The target was a WGR domain-containing protein from Gammaproteobacteria.

Target sequence: MIVRWENEHDYYLAHLHQDMFGDWVLTRVWGQIGTQFGGIKHTLVSSLDEASILLDDIRHIQESRGMHKVLEADALESLPEPVRAQLQRELPF

Starting nanobody (VHH), numbered sequentially along the chain: QVQLQESGGGLVQAGGSLRLSCTTSGFDSNIIAVSWFRQAPGEEREFVGRILIRSGYTRYADSVKGRFTISRDNAKNTFYLQMNSLKTEDTAVYYCAAEHLGGSPDYWGQGTQVTVSS

The two are predicted to dock like this:
Amino acid sequence: MIVRWENEHDYYLAHLHQDMFGDWVLTRVWGQIGTQFGGIKHTLVSSLDEASILLDDIRHIQESRGMHKVLEADALESLPEPVRAQLQRELPF
Amino acid sequence: QVQLQESGGGLVQAGGSLRLSCTTSGFDSNIIAVSWFRQAPGEEREFVGRILIRSGYTRYADSVKGRFTISRDNAKNTFYLQMNSLKTEDTAVYYCAAEHLGGSPDYWGQGTQVTVSS
């Protein structure tokens, strides 16, 4: 699961994925649109239920900041190449 | 400034109970969770439990599940760790921490010692 919110200048992205040990990880990335300026945070989650609750909390916060959902997909690999290329330009590493 | 201060630690006999407090100040709407960790001498810091501030959803480490409960009192800006059926293995310094949504690092308290004697 990958979700992205934006306003005029900023983005916030949440990516739920499994790491190399099969543990669920929620990766959050934020910054200025089209730049590498921003930050990243990884949170280990114990279940998909916990991940869903945490993502709902994040959505509520983004909406209260005036952010709008611009992207939602099941996996990063399912995104069109132009969209993936844009996201890679914004990753801090 | 976001600040957390633990209190309520002490000496307790095995099988006993103890309630830790985490008094908070300076929380803004971007603080999403409060977590408890512990560290015994010579050990790495261990996750104990987390409460999501908006939903109240709690999660616990398997080692404490069923014995420890996190709660909060919004009027006092305080989170609690209720520890029941304590074991000598629970002896550690206990920390509370606040998780920020973005832009800022996590915030940590100074810790409180819990010692469980046999």

Every structure and every effect on binding described here was computed, not measured.

## Step 1: R54W

Making the R54W mutation in the nanobody's CDR2 loop left predicted binding about the same. The arginine had formed salt bridges with D56 and D57 on a target helix, packed against D57 and H60, and hydrogen bonded to H60. Tryptophan kept only the packing.

Elsewhere, binder I32 gained contact with target I58, while binder L52 and the backbone of S55 engaged target D57. These additions may have offset the lost polar contacts. The starting design remained the baseline, the best design so far and the one to beat.

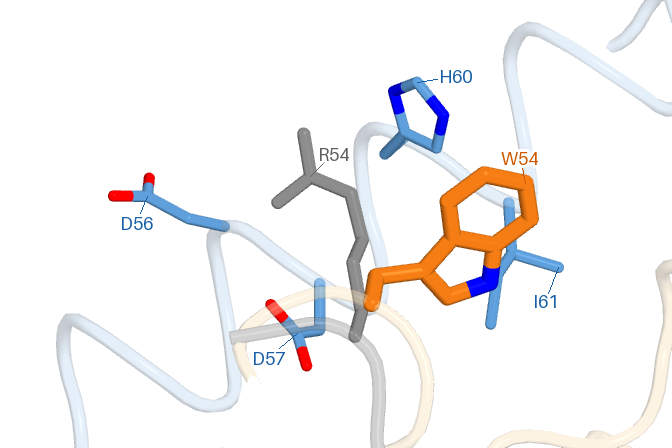
R54W beside target D56, D57, H60 and I61, with the old side chain in gray, the new one in orange and target residues in blue. Each close-up shows one of several predicted models, with close polar atoms joined by dashes; only those that persist from model to model count as bonds in the text.

## Step 2: L101Y

L101Y, in CDR3, made no real difference to predicted affinity. Leucine had rested against target Y12, I58 and I61, a hydrophobic patch spanning a strand and a helix. The tyrosine variant could not be placed reliably, so it was unclear how the larger ring would fit. Leucine stayed.

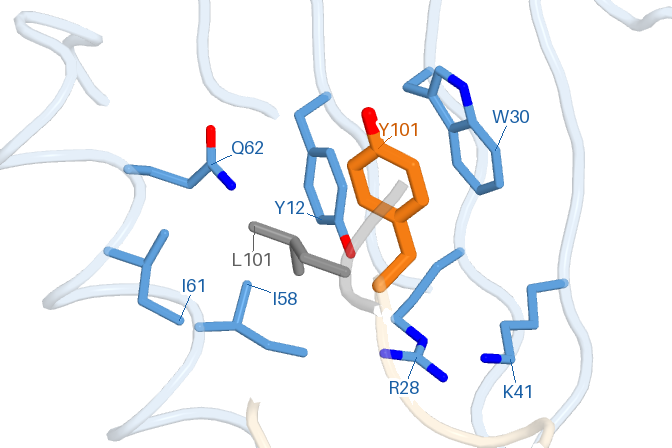
L101Y laid onto the earlier design's pose, with target residues including Y12, I58 and I61.

## Step 3: S29E

The CDR1 mutation S29E was also neutral in the prediction and was dropped. Serine had only grazed target I61, so there was probably little to lose. The modelled arrangement with glutamate was too uncertain to show whether the new charge found a partner.

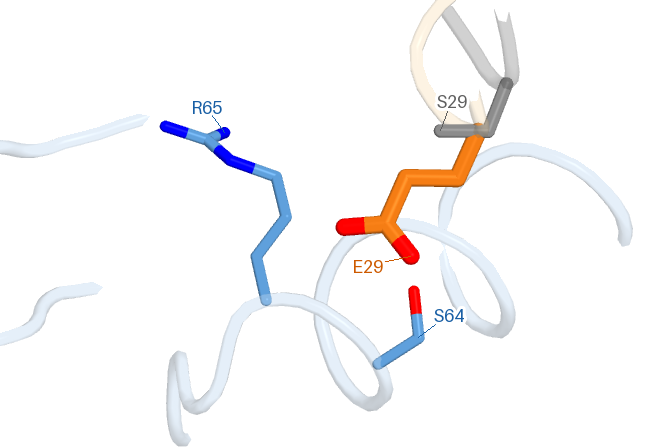
S29E with target S64 and R65.

## Step 4: E99D

E99D, in CDR3, brought a predicted gain and entered the baseline. Glutamate had formed a salt bridge with target R28 but merely packed against K41. Aspartate formed salt bridges with both of these strand residues. It carries the same charge on a side chain one methylene shorter, which seems to have placed the carboxylate better between the two positive groups.

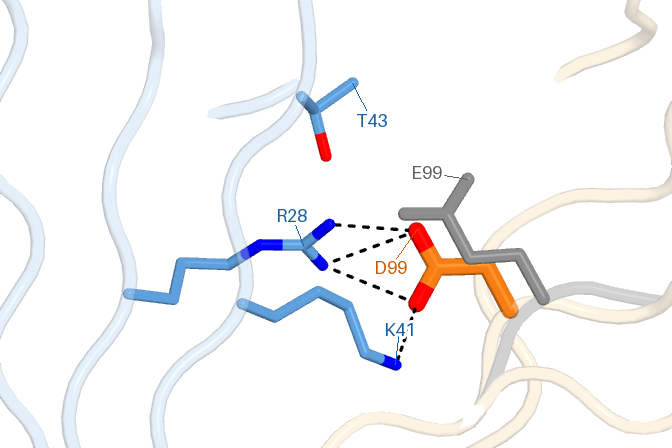
E99D with target R28, K41 and T43.

## Step 5: L101M

Predicted binding held steady with L101M. Like leucine, methionine packed against target Y12 and I61 and made a backbone hydrogen bond to Y12, but it exchanged contact with I58 for Q62. Binder G103 also gained a backbone hydrogen bond to target W30. The trade looked roughly even, and the baseline kept leucine.

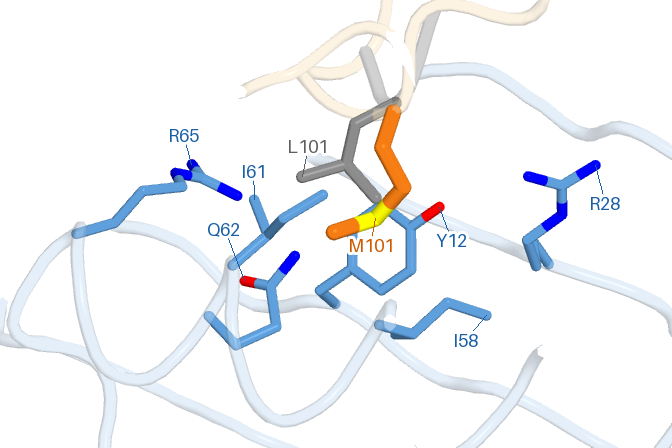
L101M among target residues including Y12, I58, I61 and Q62.

## Step 6: S55G

With S55G in CDR2, predicted affinity decreased, so serine was retained. It had only brushed target I53, and the variant gave no dependable pose, so the contacts did not explain the loss. One possibility is that glycine loosened the loop carrying binder R54 and Y57.

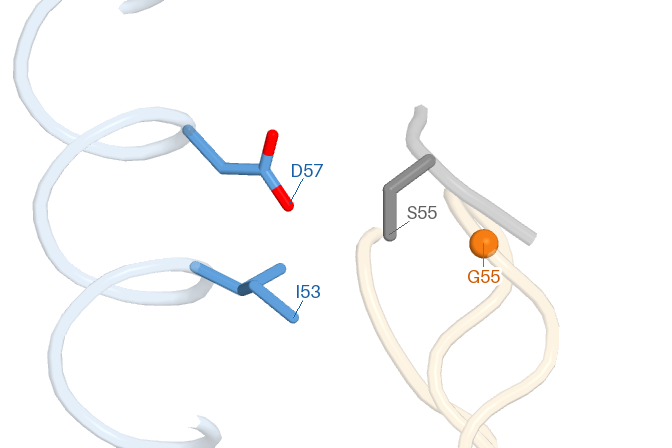
S55G with target I53 and D57.

## Step 7: G103R

G103R, in CDR3, was expected to help and was carried forward. The backbone hydrogen bond to target K41 persisted, and the arginine side chain added no contact of its own. Next door, however, binder S104 began to pack against target W30 and hydrogen bond to the backbone of I40. Replacing a flexible glycine may have favored a loop shape that brought its neighbor into place.

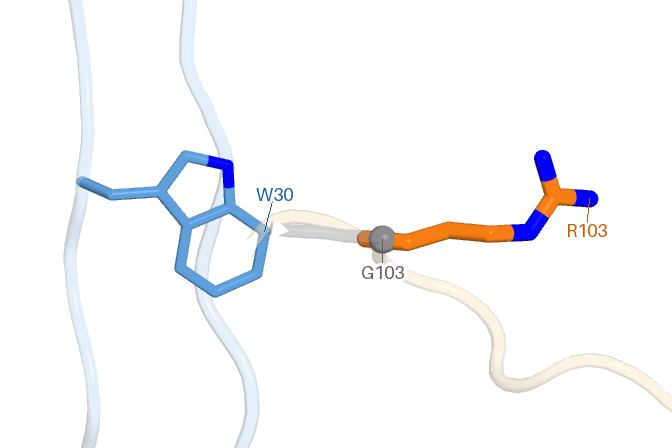
G103R with target W30.

## Step 8: D106E

D106E, in CDR3, caused a large predicted loss and was discarded. Aspartate had formed a salt bridge with target K41. Glutamate preserves the charge, so its extra length may have suited this baseline's loop poorly, but there was no trustworthy pose against which to check that idea.

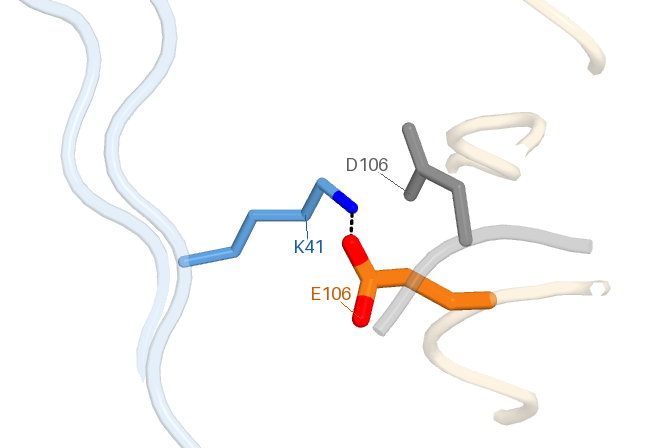
D106E with target K41.

## Step 9: L101I

Predicted binding was stronger with L101I, which joined the baseline. Isoleucine kept leucine's packing against target Y12, I58 and I61, along with the backbone hydrogen bond to Y12. The addition lay in CDR2, where binder R50 gained a hydrogen bond to the backbone of target L44.

The local contacts alone did not explain the gain. Isoleucine branches closer to the backbone than leucine, methionine or tyrosine, and might have steadied the loop while covering the same hydrophobic patch.

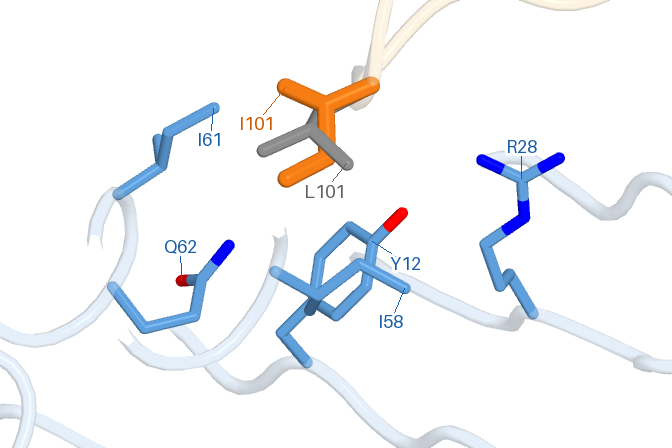
L101I with target Y12, R28, I58, I61 and Q62.

## Step 10: R59G

The binder's R59G mutation, in CDR2, increased predicted affinity and was kept. Arginine had been well connected, with a salt bridge to target E50, hydrogen bonds to S46 and the L44 backbone, and packing against S46 and E50. Glycine made only glancing contact with those last two.

In exchange, binder framework residue F47 settled against target S46, and binder Y57 hydrogen bonded to target S47. Removing the long side chain may have let this target loop sit more snugly. The cost was perhaps small because binder R50 already engaged both L44 and E50.

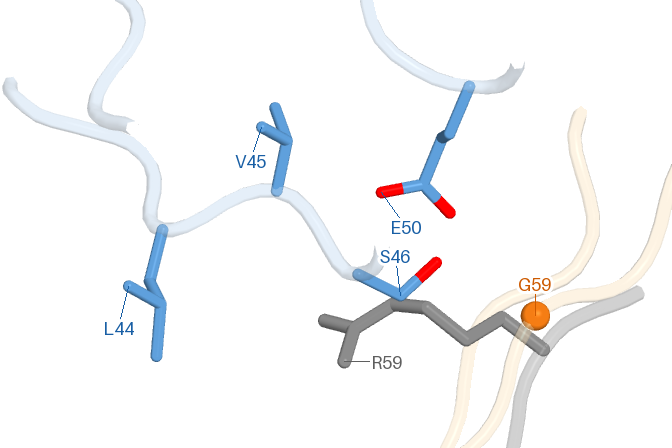
Binder R59G with target L44, V45, S46 and E50.

## Step 11: R50G

R50G, also in CDR2, made predicted binding much weaker, and the arginine stayed. It had linked two parts of the target, hydrogen bonding to the strand backbone at L44 and forming a salt bridge with E50 on the helix. The variant's placement was uncertain, but glycine has no side chain to do either job. With binder R59 already gone, there was probably no backup.

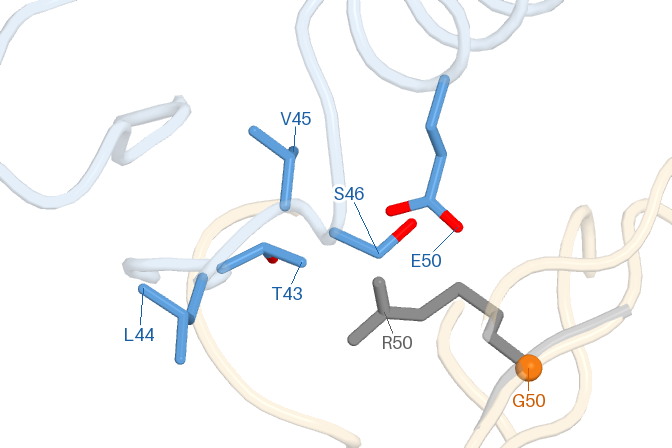
R50G laid onto the earlier design's pose, with target T43, L44, V45, S46 and E50.

## Step 12: S104I

S104I, in CDR3, was expected neither to help nor to hurt. Serine had packed against target W30 and hydrogen bonded to the I40 backbone. Isoleucine gave up that bond but touched W30, I40 and K41. Broader packing apparently made up for the missing hydroxyl without improving on it, so serine remained.

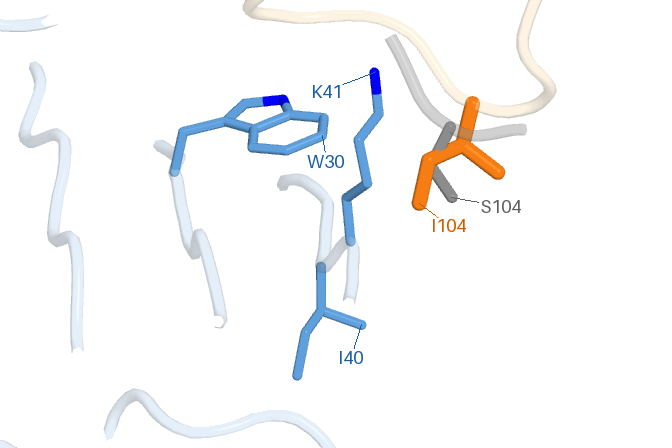
S104I with target W30, I40 and K41.

## Step 13: S104Y

An aromatic residue at the same position, S104Y, left predicted affinity level and was not adopted. Tyrosine lay against target W30 and K41 but lacked serine's hydrogen bond to I40. There seemed to be room for a ring, with no net reward for filling it.

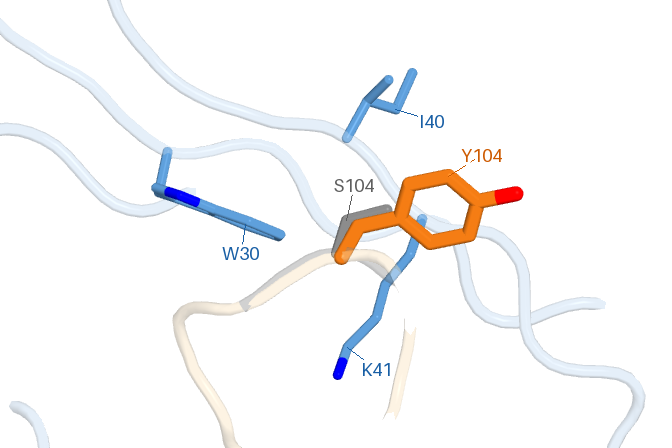
S104Y with target W30, I40 and K41.

## Step 14: D106E

Tried again on the current baseline, D106E left predicted binding essentially unchanged. Glutamate maintained aspartate's salt bridge with target K41, and aspartate was retained.

Since the large predicted loss in step 8, the baseline had acquired L101I and R59G. Together they may have made the interface more tolerant of the longer side chain, although variability in the prediction could also have contributed. A result on one background need not transfer to another.

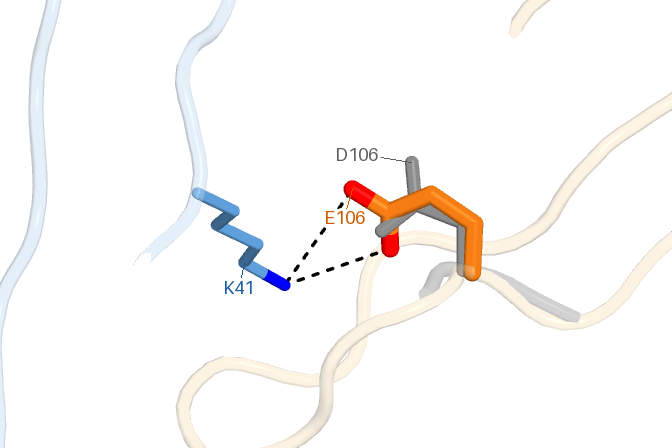
D106E with target K41.

## Step 15: I32V

I32V, in CDR1, produced no clear predicted gain or loss. Isoleucine had been in light contact with target R28, L54, I58 and I61. The smaller valine packed against L54, but binder I101 lost its packing against target I58. The two changes may have cancelled, and the baseline stood.

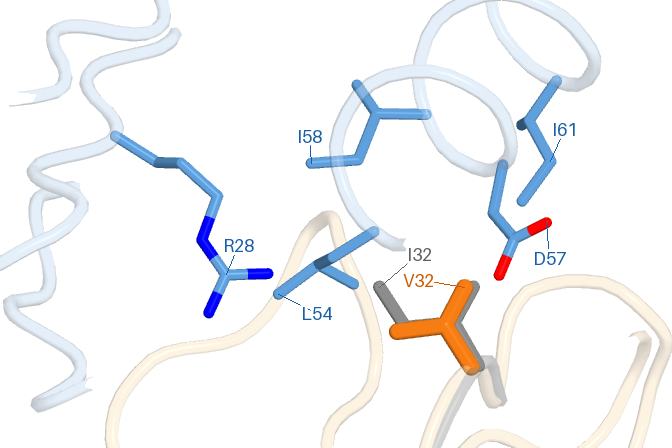
I32V with target R28, L54, D57, I58 and I61.

## Step 16: S104M

Predicted affinity hardly moved with S104M, so serine was kept again. Methionine stretched across target W30, G39 and I40, losing the hydrogen bond to the I40 backbone. As with isoleucine and tyrosine, more nonpolar contact appeared to be worth about as much as serine's polar interaction.

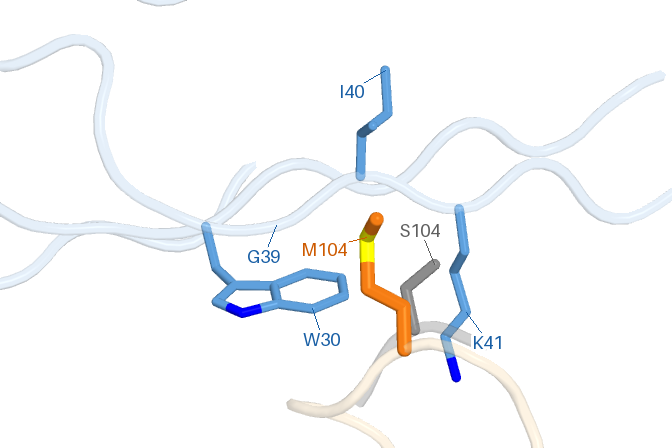
S104M with target W30, G39, I40 and K41.

## Step 17: G102I

The CDR3 mutation G102I had little effect on predicted binding and was set aside. Isoleucine preserved glycine's backbone hydrogen bond to target W30 and added packing against Y12 and W30. Aromatic rings are natural partners for a hydrophobic side chain, and the contacts did not reveal why the addition brought no benefit.

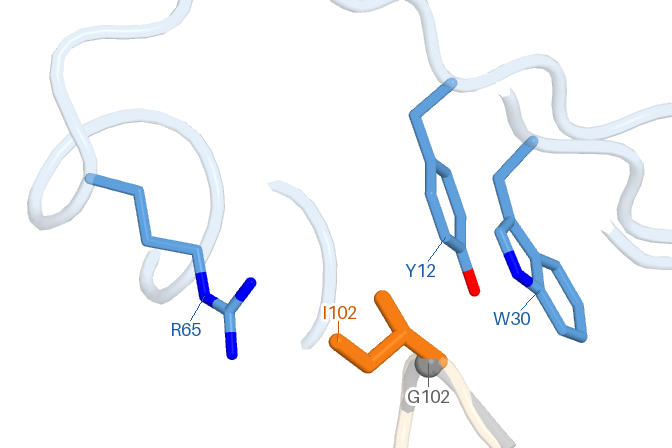
G102I with target Y12, W30 and R65.

## Step 18: I32M

I32M roughly matched the baseline in predicted affinity and was not carried forward. Where isoleucine had skimmed the surface, the longer methionine packed against target D57, I58 and I61. Binder L52 also gained contact with target E50. Holding a flexible methionine in place may have cost about as much as the closer packing returned.

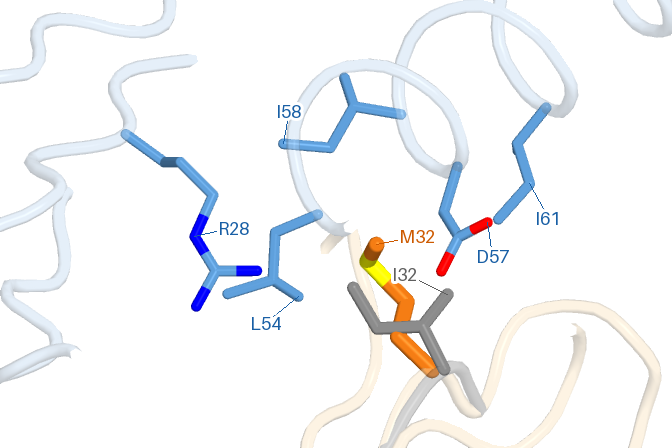
I32M with target R28, L54, D57, I58 and I61.

## The resulting design

The best design overall combined R59G, E99D, L101I and G103R. Its predicted binding was far stronger than that of the starting nanobody, and its interface was modelled with confidence.

Final sequence: QVQLQESGGGLVQAGGSLRLSCTTSGFDSNIIAVSWFRQAPGEEREFVGRILIRSGYTGYADSVKGRFTISRDNAKNTFYLQMNSLKTEDTAVYYCAADHIGRSPDYWGQGTQVTVSS

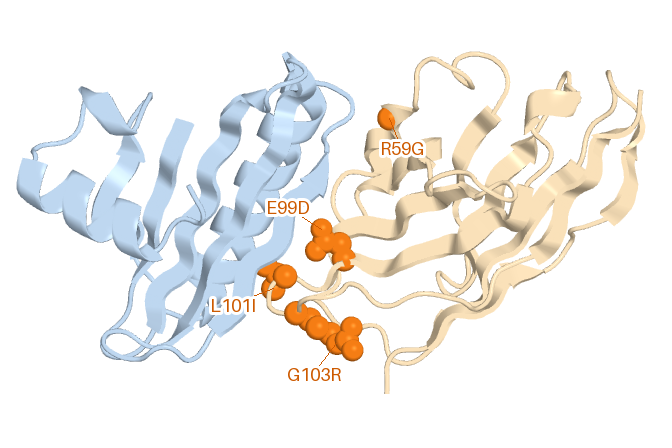
The whole final complex, with the target in pale blue, the binder in pale orange and side chains that differ from the start as orange spheres.

## What this target wants from a binder

Along the target's acidic helix, the predictions favored positive charge from CDR2, supported by hydrophobic packing. Binder R50 paired with target E50 and held the L44 backbone. Binder R54 paired with target D56 and D57, though tryptophan did about as well there. Binder L52 and Y57 covered the surface around target I53, while glycine at binder position 59 was preferred to a further arginine.

On the target's strands, the predictions favored short acidic side chains from CDR3, with binder D99 meeting R28 and K41, and binder D106 also meeting K41. Isoleucine was the best residue tried at binder position 101, against target Y12, I58 and I61. The backbone of binder residues 100 to 103 hydrogen bonded to target Y12, W30 and K41, and arginine beat glycine at 103, possibly by shaping that loop.

The predictions argued against glycine at binder positions 50 and 55, and marked glutamate at 106 as a risk with no sign of benefit. Larger hydrophobic side chains at binder positions 32, 102 and 104 were tolerated, but their extra packing did not raise predicted affinity.